The target is an SgcJ/EcaC family oxidoreductase from Streptomyces antibioticus.

Target sequence: MNIDTADIKAIEAIVATAERTQRAKDAEGFLALFHPDALWTTAHGKVLIGFDAIAEFTRTVLPAANWDGDVTYEAIHIEFLRPDVAAVKIRQIYHATEGDSEGSPLYVMTKQADGTWLLHAGQNTEVRV

Starting nanobody, numbered sequentially along the chain: QVQLQESGGGLVQAGGSLRLSCTASGRTLSNFNFGWFRQAPGKEREFVATVSSRSGSTDYADSVKGRFTISRDNAKNTVYLQMNSLKPEDTAVYYCAAIEYRGGGPFGADVYWGQGTQVTVSS

The predicted pose of the binder on its target:
């Protein structure tokens, strides 16, 4: 399987946009990254099926987030399962005055017919130390 | 199991004031925000105000900034929303929420909702 450098850059740009919109509490900017049929599970097991469920949840939790620190997202591994399907391991750090907390979600991204990539599935996971 | 109970809704004239209360009971929450949301007929539920359980910092939707004040009484596990200079556009069902964060940003949250209290502002 030939890996296209443009696809790697597009996937990294999605991760960077997810970080930026989360940091800015920009719910609509974050939601624009999602496939309409996306599937998501939160870090404590709440199942969100389809864009409407994801949007309702995001529009609740993101504006109400009152972070006193910073958020970083890092794509630590990109695995192409098919030329148009990628599994992406993310390291999320919430940097707070009283210490960091970490997530290690799995994102599945799909390439659309027009060449754009979208978040199609996600499983958030809390890292316990 | 976390239960939220709102009170204090009612009918008020434009320019008036109203104070909402919400008391949390059941399991103790350690790292959470209280939030107020509202839903007008035919509209989506929207954010109104939040207060952090730890730092006490607050944030408000632009539409209510300067008119509404969120506060909490930690001893009573209660959050308040003081609503001043009320407008007919503030008419909605107001919902209390507890948003418990367990790591990893907003998608690390669990949300507990109250049943809502009606606020009606007459012109």
């Amino acid at each position: 399987m030939n890996i296209d450098t443009a696809d790697i850059k597009a996937i990294e740009a999605i991760v960077a946009t997810a970080e930026r919109t989360q940091r800015a509490k920009d719910a609509e900017g974050f939601l624009a990254l999602f496939h309409p049929d996306a599937l998501w599970t939160t870090a404590h097991g709440k199942v969100l099926i389809g864009f409407d469920a994801i949007a309702e949840f995001t529009r609740t939790v993101l504006p109400a987030a009152n972070w006193d620190g910073d958020v970083t997202y890092e794509a630590i591994h990109i695995e192409f399962l098919r030329p148009d399907v990628a599994a992406v391991k993310i390291r999320q750090i919430y940097h707070a005055t009283e210490g960091d907390s970490e997530g290690s979600p799995l994102y599945v991204m799909t390439k659309q017919a027009d060449g754009t990539w979208l978040l199609h599935a996600g499983q958030n996971t809390e890292v316990r130390v | 199991q976390v239960q939220l109970q709102e009170s204090g809704g009612g009918l008020v004239q434009a320019g008036g004031s109203l104070r909402l209360s919400c008391t949390a009971s059941g399991r103790t929450l350690s790292n959470f925000n209280f939030g107020w949301f509202r839903q007008a007929p035919g509209k989506e539920r929207e954010f109104v105000a939040t207060v952090s359980s730890r730092s006490g910092s607050t944030d408000y939707a632009d539409s209510v900034k300067g008119r509404f004040t969120i506060s909490r009484d930690n001893a009573k596990n209660t959050v308040y929303l003081q609503m001043n200079s009320l407008k007919p556009e503030d008419t909605a069902v107001y919902y209390c929420a507890a948003i418990e964060y367990r790591g990893g940003g907003p998608f690390g949250a669990d949300v507990y909702w109250g049943q809502g209290t009606q606020v009606t502002v007459s012109s």

Every structure here, and every gain, loss or lack of change, is a computational estimate rather than a measurement.

The first round makes two edits in the binder, threonine 50 to glutamine and glycine 104 to phenylalanine, and predicted binding is essentially unchanged. In CDR2, Gln50 still rests against target Ala64 but lacks threonine's hydrogen bond to its backbone. In CDR3, Phe104 spreads over target residues including Ala43, Tyr94 and Ser101, where glycine made little contact. A loss and a gain may cancel. The starting design remains the parent.

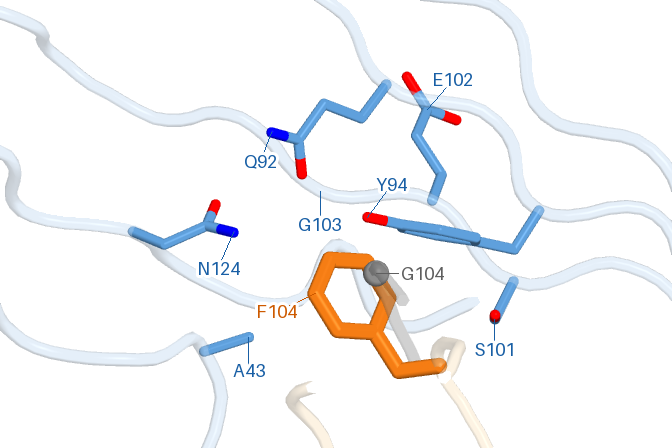
Glycine 104 to phenylalanine, with the old residue in gray, the new in orange, and target residues including Ala43, Tyr94 and Ser101 in blue. Only one of the repeated predictions is pictured each time, with dashes for its possible hydrogen bonds; the text goes by what most predictions agree on, which may be fewer bonds.

The second round pairs tyrosine 101 to phenylalanine with valine 111 to serine, both in CDR3, and predicted affinity falls. Phe101 preserves the packing against target Ala65, whereas Ser111 gives up valine's contact with target Thr60. That lost nonpolar contact is a plausible cause, though the missing tyrosine hydroxyl may also matter. Neither edit is kept.

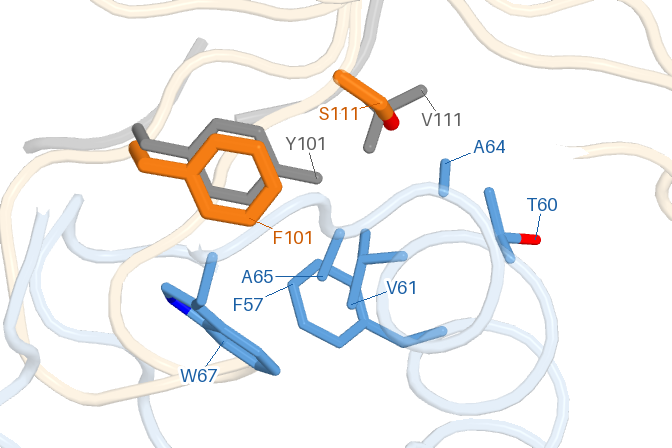
Tyrosine 101 to phenylalanine and valine 111 to serine, near target Thr60, Val61 and Ala65.

Serine 52 to phenylalanine, in CDR2, is disfavored by the calculation and dropped. Serine only grazes target Asn66, while the ring lies against both Ala65 and Asn66. Meanwhile, binder Phe107 trades target Ile54 and Thr58 for Leu48 and Asn124, so the added bulk may shift how the binder sits.

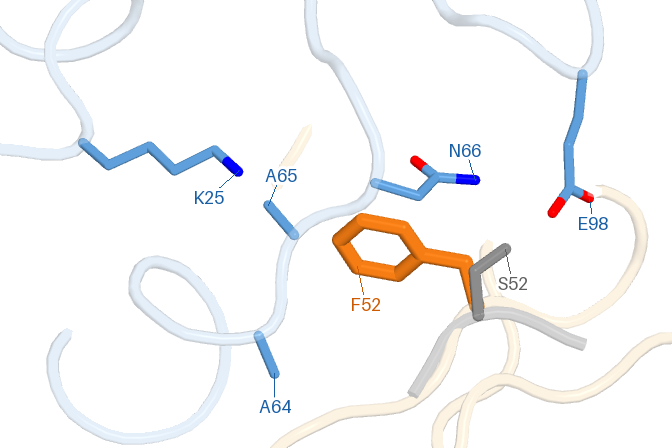
Serine 52 to phenylalanine, beside target Ala65 and Asn66.

With serine 57 to asparagine, also in CDR2, predicted affinity rises, and this design becomes the parent. The contacts do not explain why. A backbone hydrogen bond to target Asn66 gives way to a glancing contact with target Thr97, and binder Phe107 loses its packing against target Ile54.

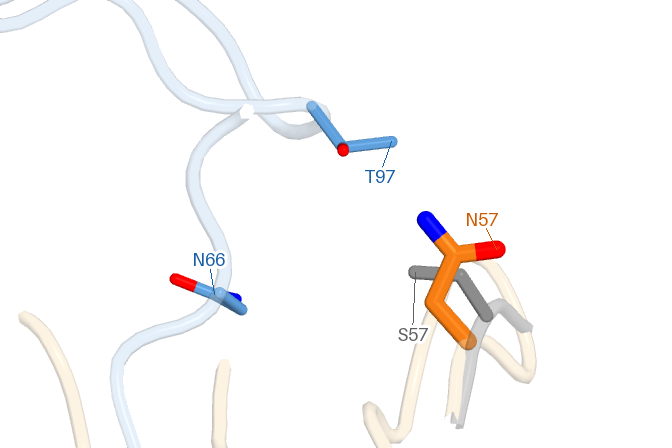
Serine 57 to asparagine, with target Asn66 and Thr97.

Round five changes glycine 103 to methionine and glycine 105 to proline in CDR3, and predicted binding is weaker. Met103 reaches target Ala43 and Glu126. Pro105 meets target Leu62, Ala65 and Trp67, but glycine's backbone hydrogen bond to target Ser101 is gone. The new packing may not repay the loss of that bond and of backbone freedom. The parent stands.

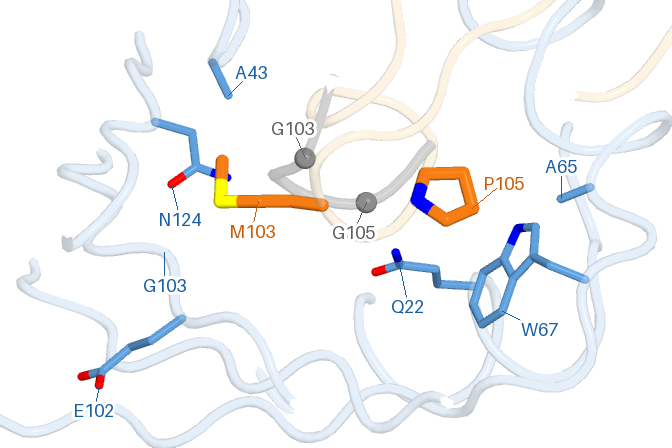
Glycine 103 to methionine and glycine 105 to proline, among target Ala43, Ala65 and Trp67.

Round six changes glycine 105 to aspartate and proline 106 to serine, and predicted binding is stronger. In place of the backbone bond to target Ser101, Asp105 forms hydrogen bonds with target Tyr73, Gln92 and Asn124, all able to donate to a carboxylate. Ser106 exchanges proline's packing against target Val61, Ala65, Trp67 and Tyr94 for contact with Leu62 and hydrogen bonds to Gln22 through both backbone and side chain. This patch appears to reward polar partners, although neither edit can be credited alone. Both are carried forward.

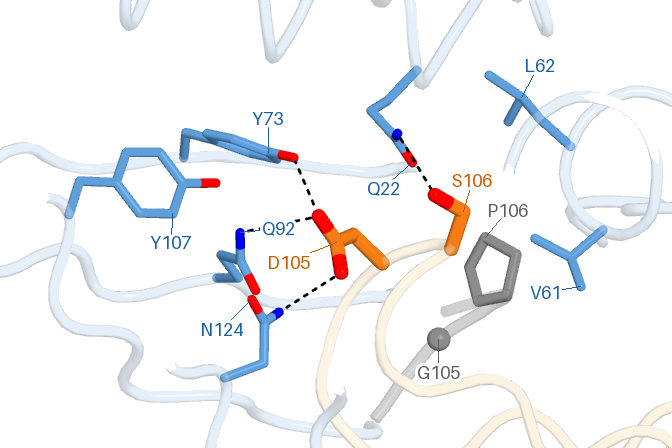
Glycine 105 to aspartate and proline 106 to serine, with target Gln22, Tyr73, Gln92 and Asn124.

Combining asparagine 33 to leucine, in CDR1, with glycine 104 to aspartate gives what is expected to be a much weaker binder. Leu33 touches target Ala65 and Asn66 but cannot reproduce asparagine's hydrogen bond to the target's Ala64 backbone. Asp104 presses against target Gln92, on strands that glycine merely skimmed. Either the missing bond or a poorly accommodated charge could be responsible, and both edits are discarded.

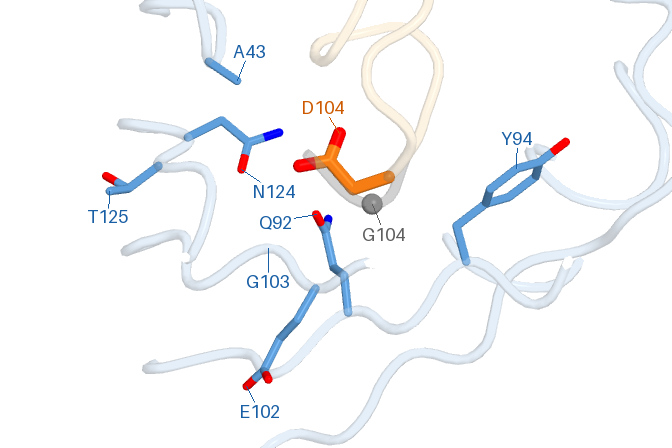
Glycine 104 to aspartate, near target Gln92, Tyr94 and Glu102.

Next comes glycine 103 to arginine, and predicted affinity decreases sharply. Arg103 lies against target Tyr94 but forfeits the backbone hydrogen bond to target Ser101. Contacts outside CDR3 also disappear, including binder Phe47 with target Pro63 and binder Thr50's hydrogen bond to target Ala64. The long side chain seems to displace the binder, and the parent is retained.

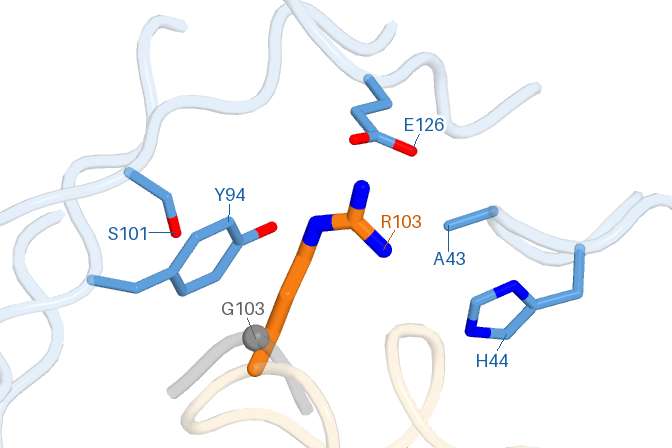
Glycine 103 to arginine near target Tyr94 and Ser101, with the old binder overlaid on the new pose.

In round nine, aspartate 59 to alanine together with serine 106 to alanine is strongly disfavored by the calculation. The first edit removes a CDR2 salt bridge to target Lys25, and the second removes the hydrogen bonds to target Gln22. Binder Phe107 also loses its backbone pairing with target Ala43. These polar links probably matter, but their shares cannot be separated. Neither alanine is adopted.

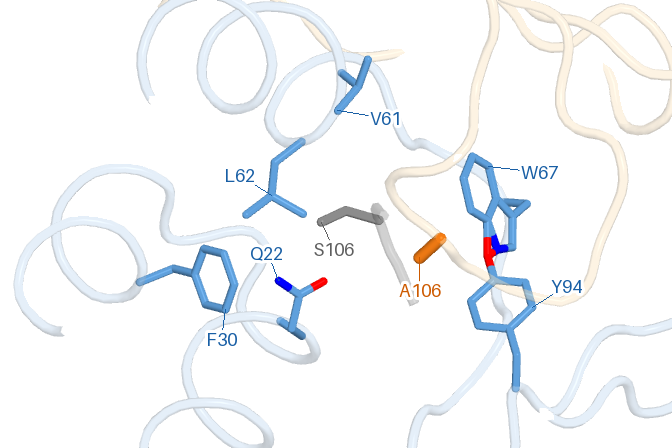
Serine 106 to alanine, with target Gln22, Leu62 and Tyr94.

When the edit is phenylalanine 107 to glycine, predicted affinity falls steeply. This CDR3 ring occupies a largely hydrophobic pocket lined by target Phe30, Phe34, Trp40, Leu48, Ile54 and Phe57. Glycine makes only faint contact with target Thr42 and Phe57 and lacks the backbone bond to Ala43. The single edit marks Phe107 as a likely anchor, and it stays.

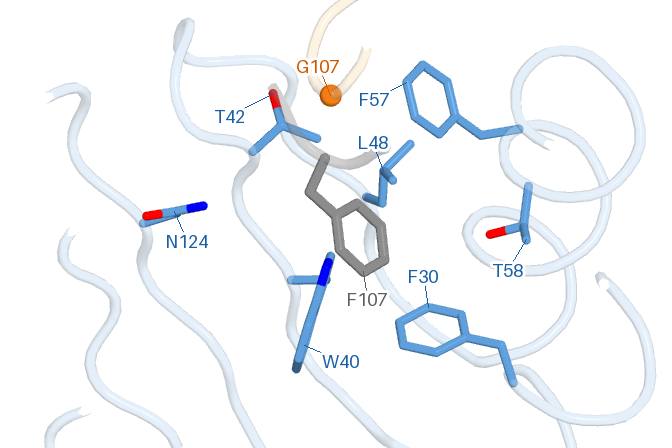
Phenylalanine 107 to glycine, among target Phe30, Trp40, Leu48 and Phe57.

Round eleven brings serine 55 to threonine and aspartate 110 to serine, and predicted affinity increases. In CDR2, Thr55 settles against target Asp68, which serine hardly reached. In CDR3, Ser110 retains little of aspartate's contact with target His44. The benefit could come from the added methyl group, the removed charge or both. This design is the new parent.

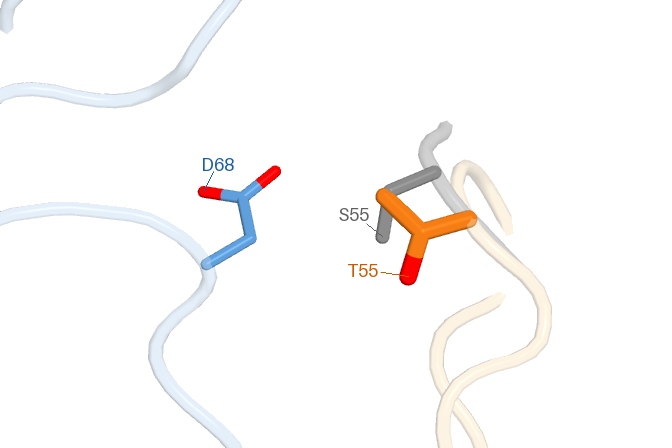
Serine 55 to threonine, beside target Asp68.

With glycine 104 to arginine, predicted binding is far weaker. In this parent, the Gly104 backbone forms hydrogen bonds with target Tyr94 and Ser101. Arginine instead packs against target Trp67 and Tyr94 and forms a salt bridge with Glu98, while binder residues 101 to 103 lose hydrogen bonds too. The new charge pair apparently cannot replace this network, so the edit is rejected.

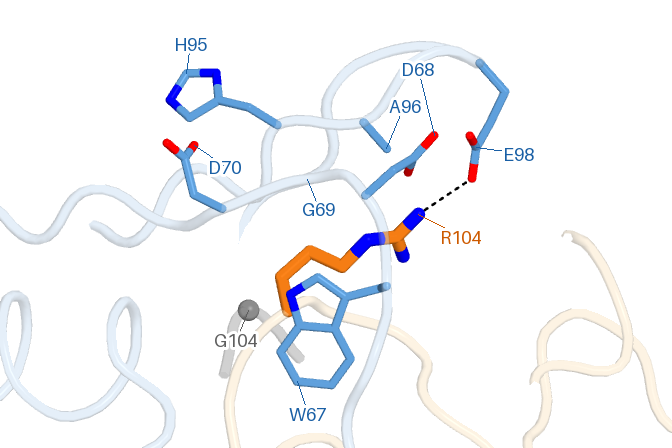
Glycine 104 to arginine near target Trp67 and Glu98, with the old binder overlaid on the new pose.

Glycine 108 to asparagine, further along CDR3, is heavily disfavored by the calculation. Asn108 finds hydrogen bonds to target Gln92 and Asn124 but loses the backbone bond to His44. Binder Arg102 and Gly103 lose backbone bonds as well. The side chain may distort the loop as it reaches partners already used by binder Asp105. Glycine is kept.

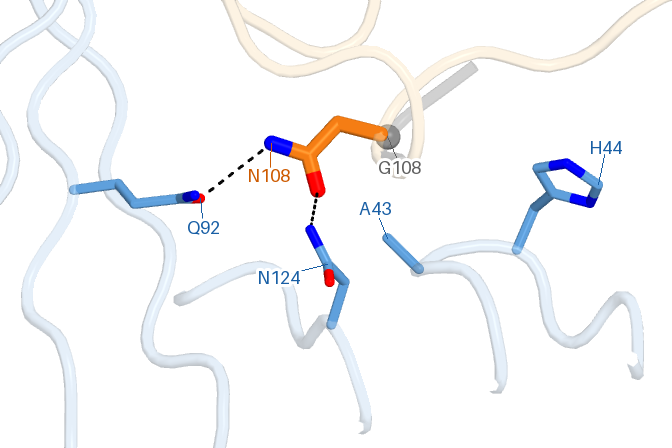
Glycine 108 to asparagine, with target His44, Gln92 and Asn124.

Returning asparagine 57 to serine leaves predicted affinity about level, and the parent keeps asparagine. Both residues bond to target Asn66 through their backbone. Serine adds a side-chain bond there, while binder Thr50 and Tyr101 give up contacts. The earlier preference for asparagine thus seems to depend on the surrounding sequence.

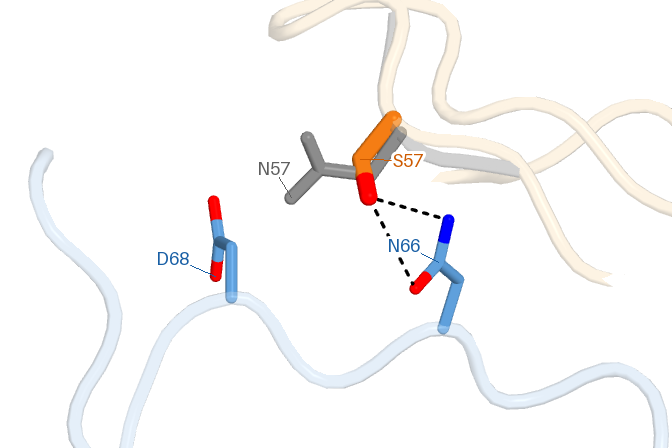
Asparagine 57 to serine, beside target Asn66 and Asp68.

Round fifteen joins glutamate 100 to glutamine with glycine 104 to arginine, and the result is expected to be a weaker binder. Position 100, in CDR3, has no consistent target contact in either form. Arg104 now pairs with target Asp68 but again sacrifices the backbone bonds to target Tyr94 and Ser101. The contacts do not show why the penalty is milder than for arginine alone. The parent is unchanged.

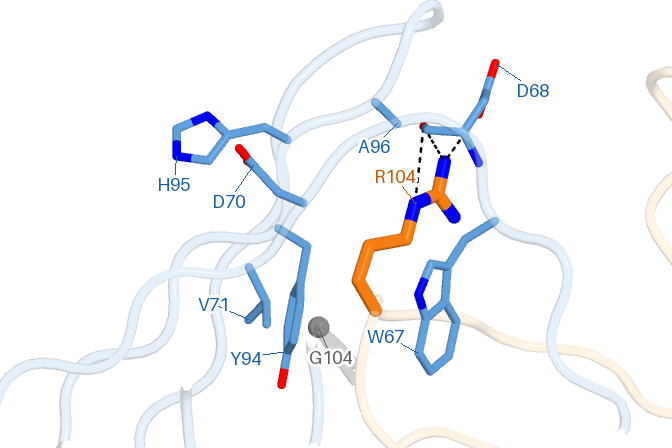
Glycine 104 to arginine near target Trp67, Asp68 and Tyr94, with the old binder overlaid on the new pose.

The best design is the parent from round eleven, carrying Thr55, Asn57, Asp105, Ser106 and Ser110. Its predicted binding is far stronger than that of the starting nanobody, and its interface is modelled with confidence.

Final sequence: QVQLQESGGGLVQAGGSLRLSCTASGRTLSNFNFGWFRQAPGKEREFVATVSSRTGNTDYADSVKGRFTISRDNAKNTVYLQMNSLKPEDTAVYYCAAIEYRGGDSFGASVYWGQGTQVTVSS

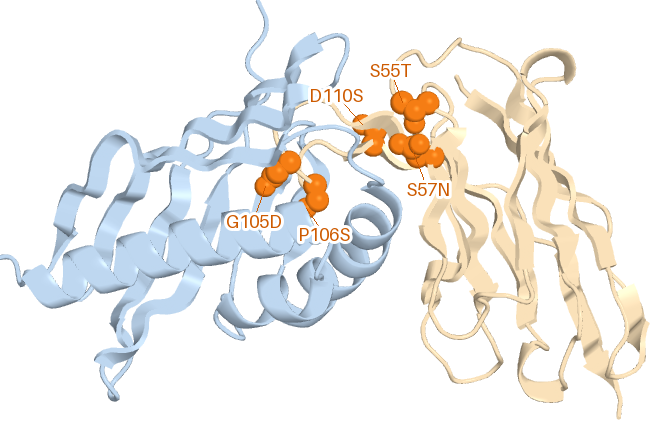
The final complex, with the target in pale blue, the binder in pale orange and the side chains that differ from the start as orange spheres.

Against this target, the predictions favor a CDR3 that combines a hydrophobic anchor with small polar neighbors. Binder Phe107 fills the aromatic pocket, Asp105 accepts hydrogen bonds from target Tyr73, Gln92 and Asn124, and Ser106 bonds to target Gln22. Around this core, they favor keeping binder Asn33 against the target's Ala64 backbone, an acid at binder position 59 opposite target Lys25, Tyr101 and Val111 along the target's helix, and the pair Thr55 and Ser110. Apart from Phe107, these preferences rest on paired edits.

Glycine is the safest choice at binder positions 103, 104 and 108, where the backbone itself bonds to the target, although phenylalanine at 104 is tolerated in an early pairing. The predictions disfavor emptying the pocket, adding a bulky ring at 52, and placing arginine at 103 or 104 or asparagine at 108, where new side-chain contacts come at the expense of backbone hydrogen bonds.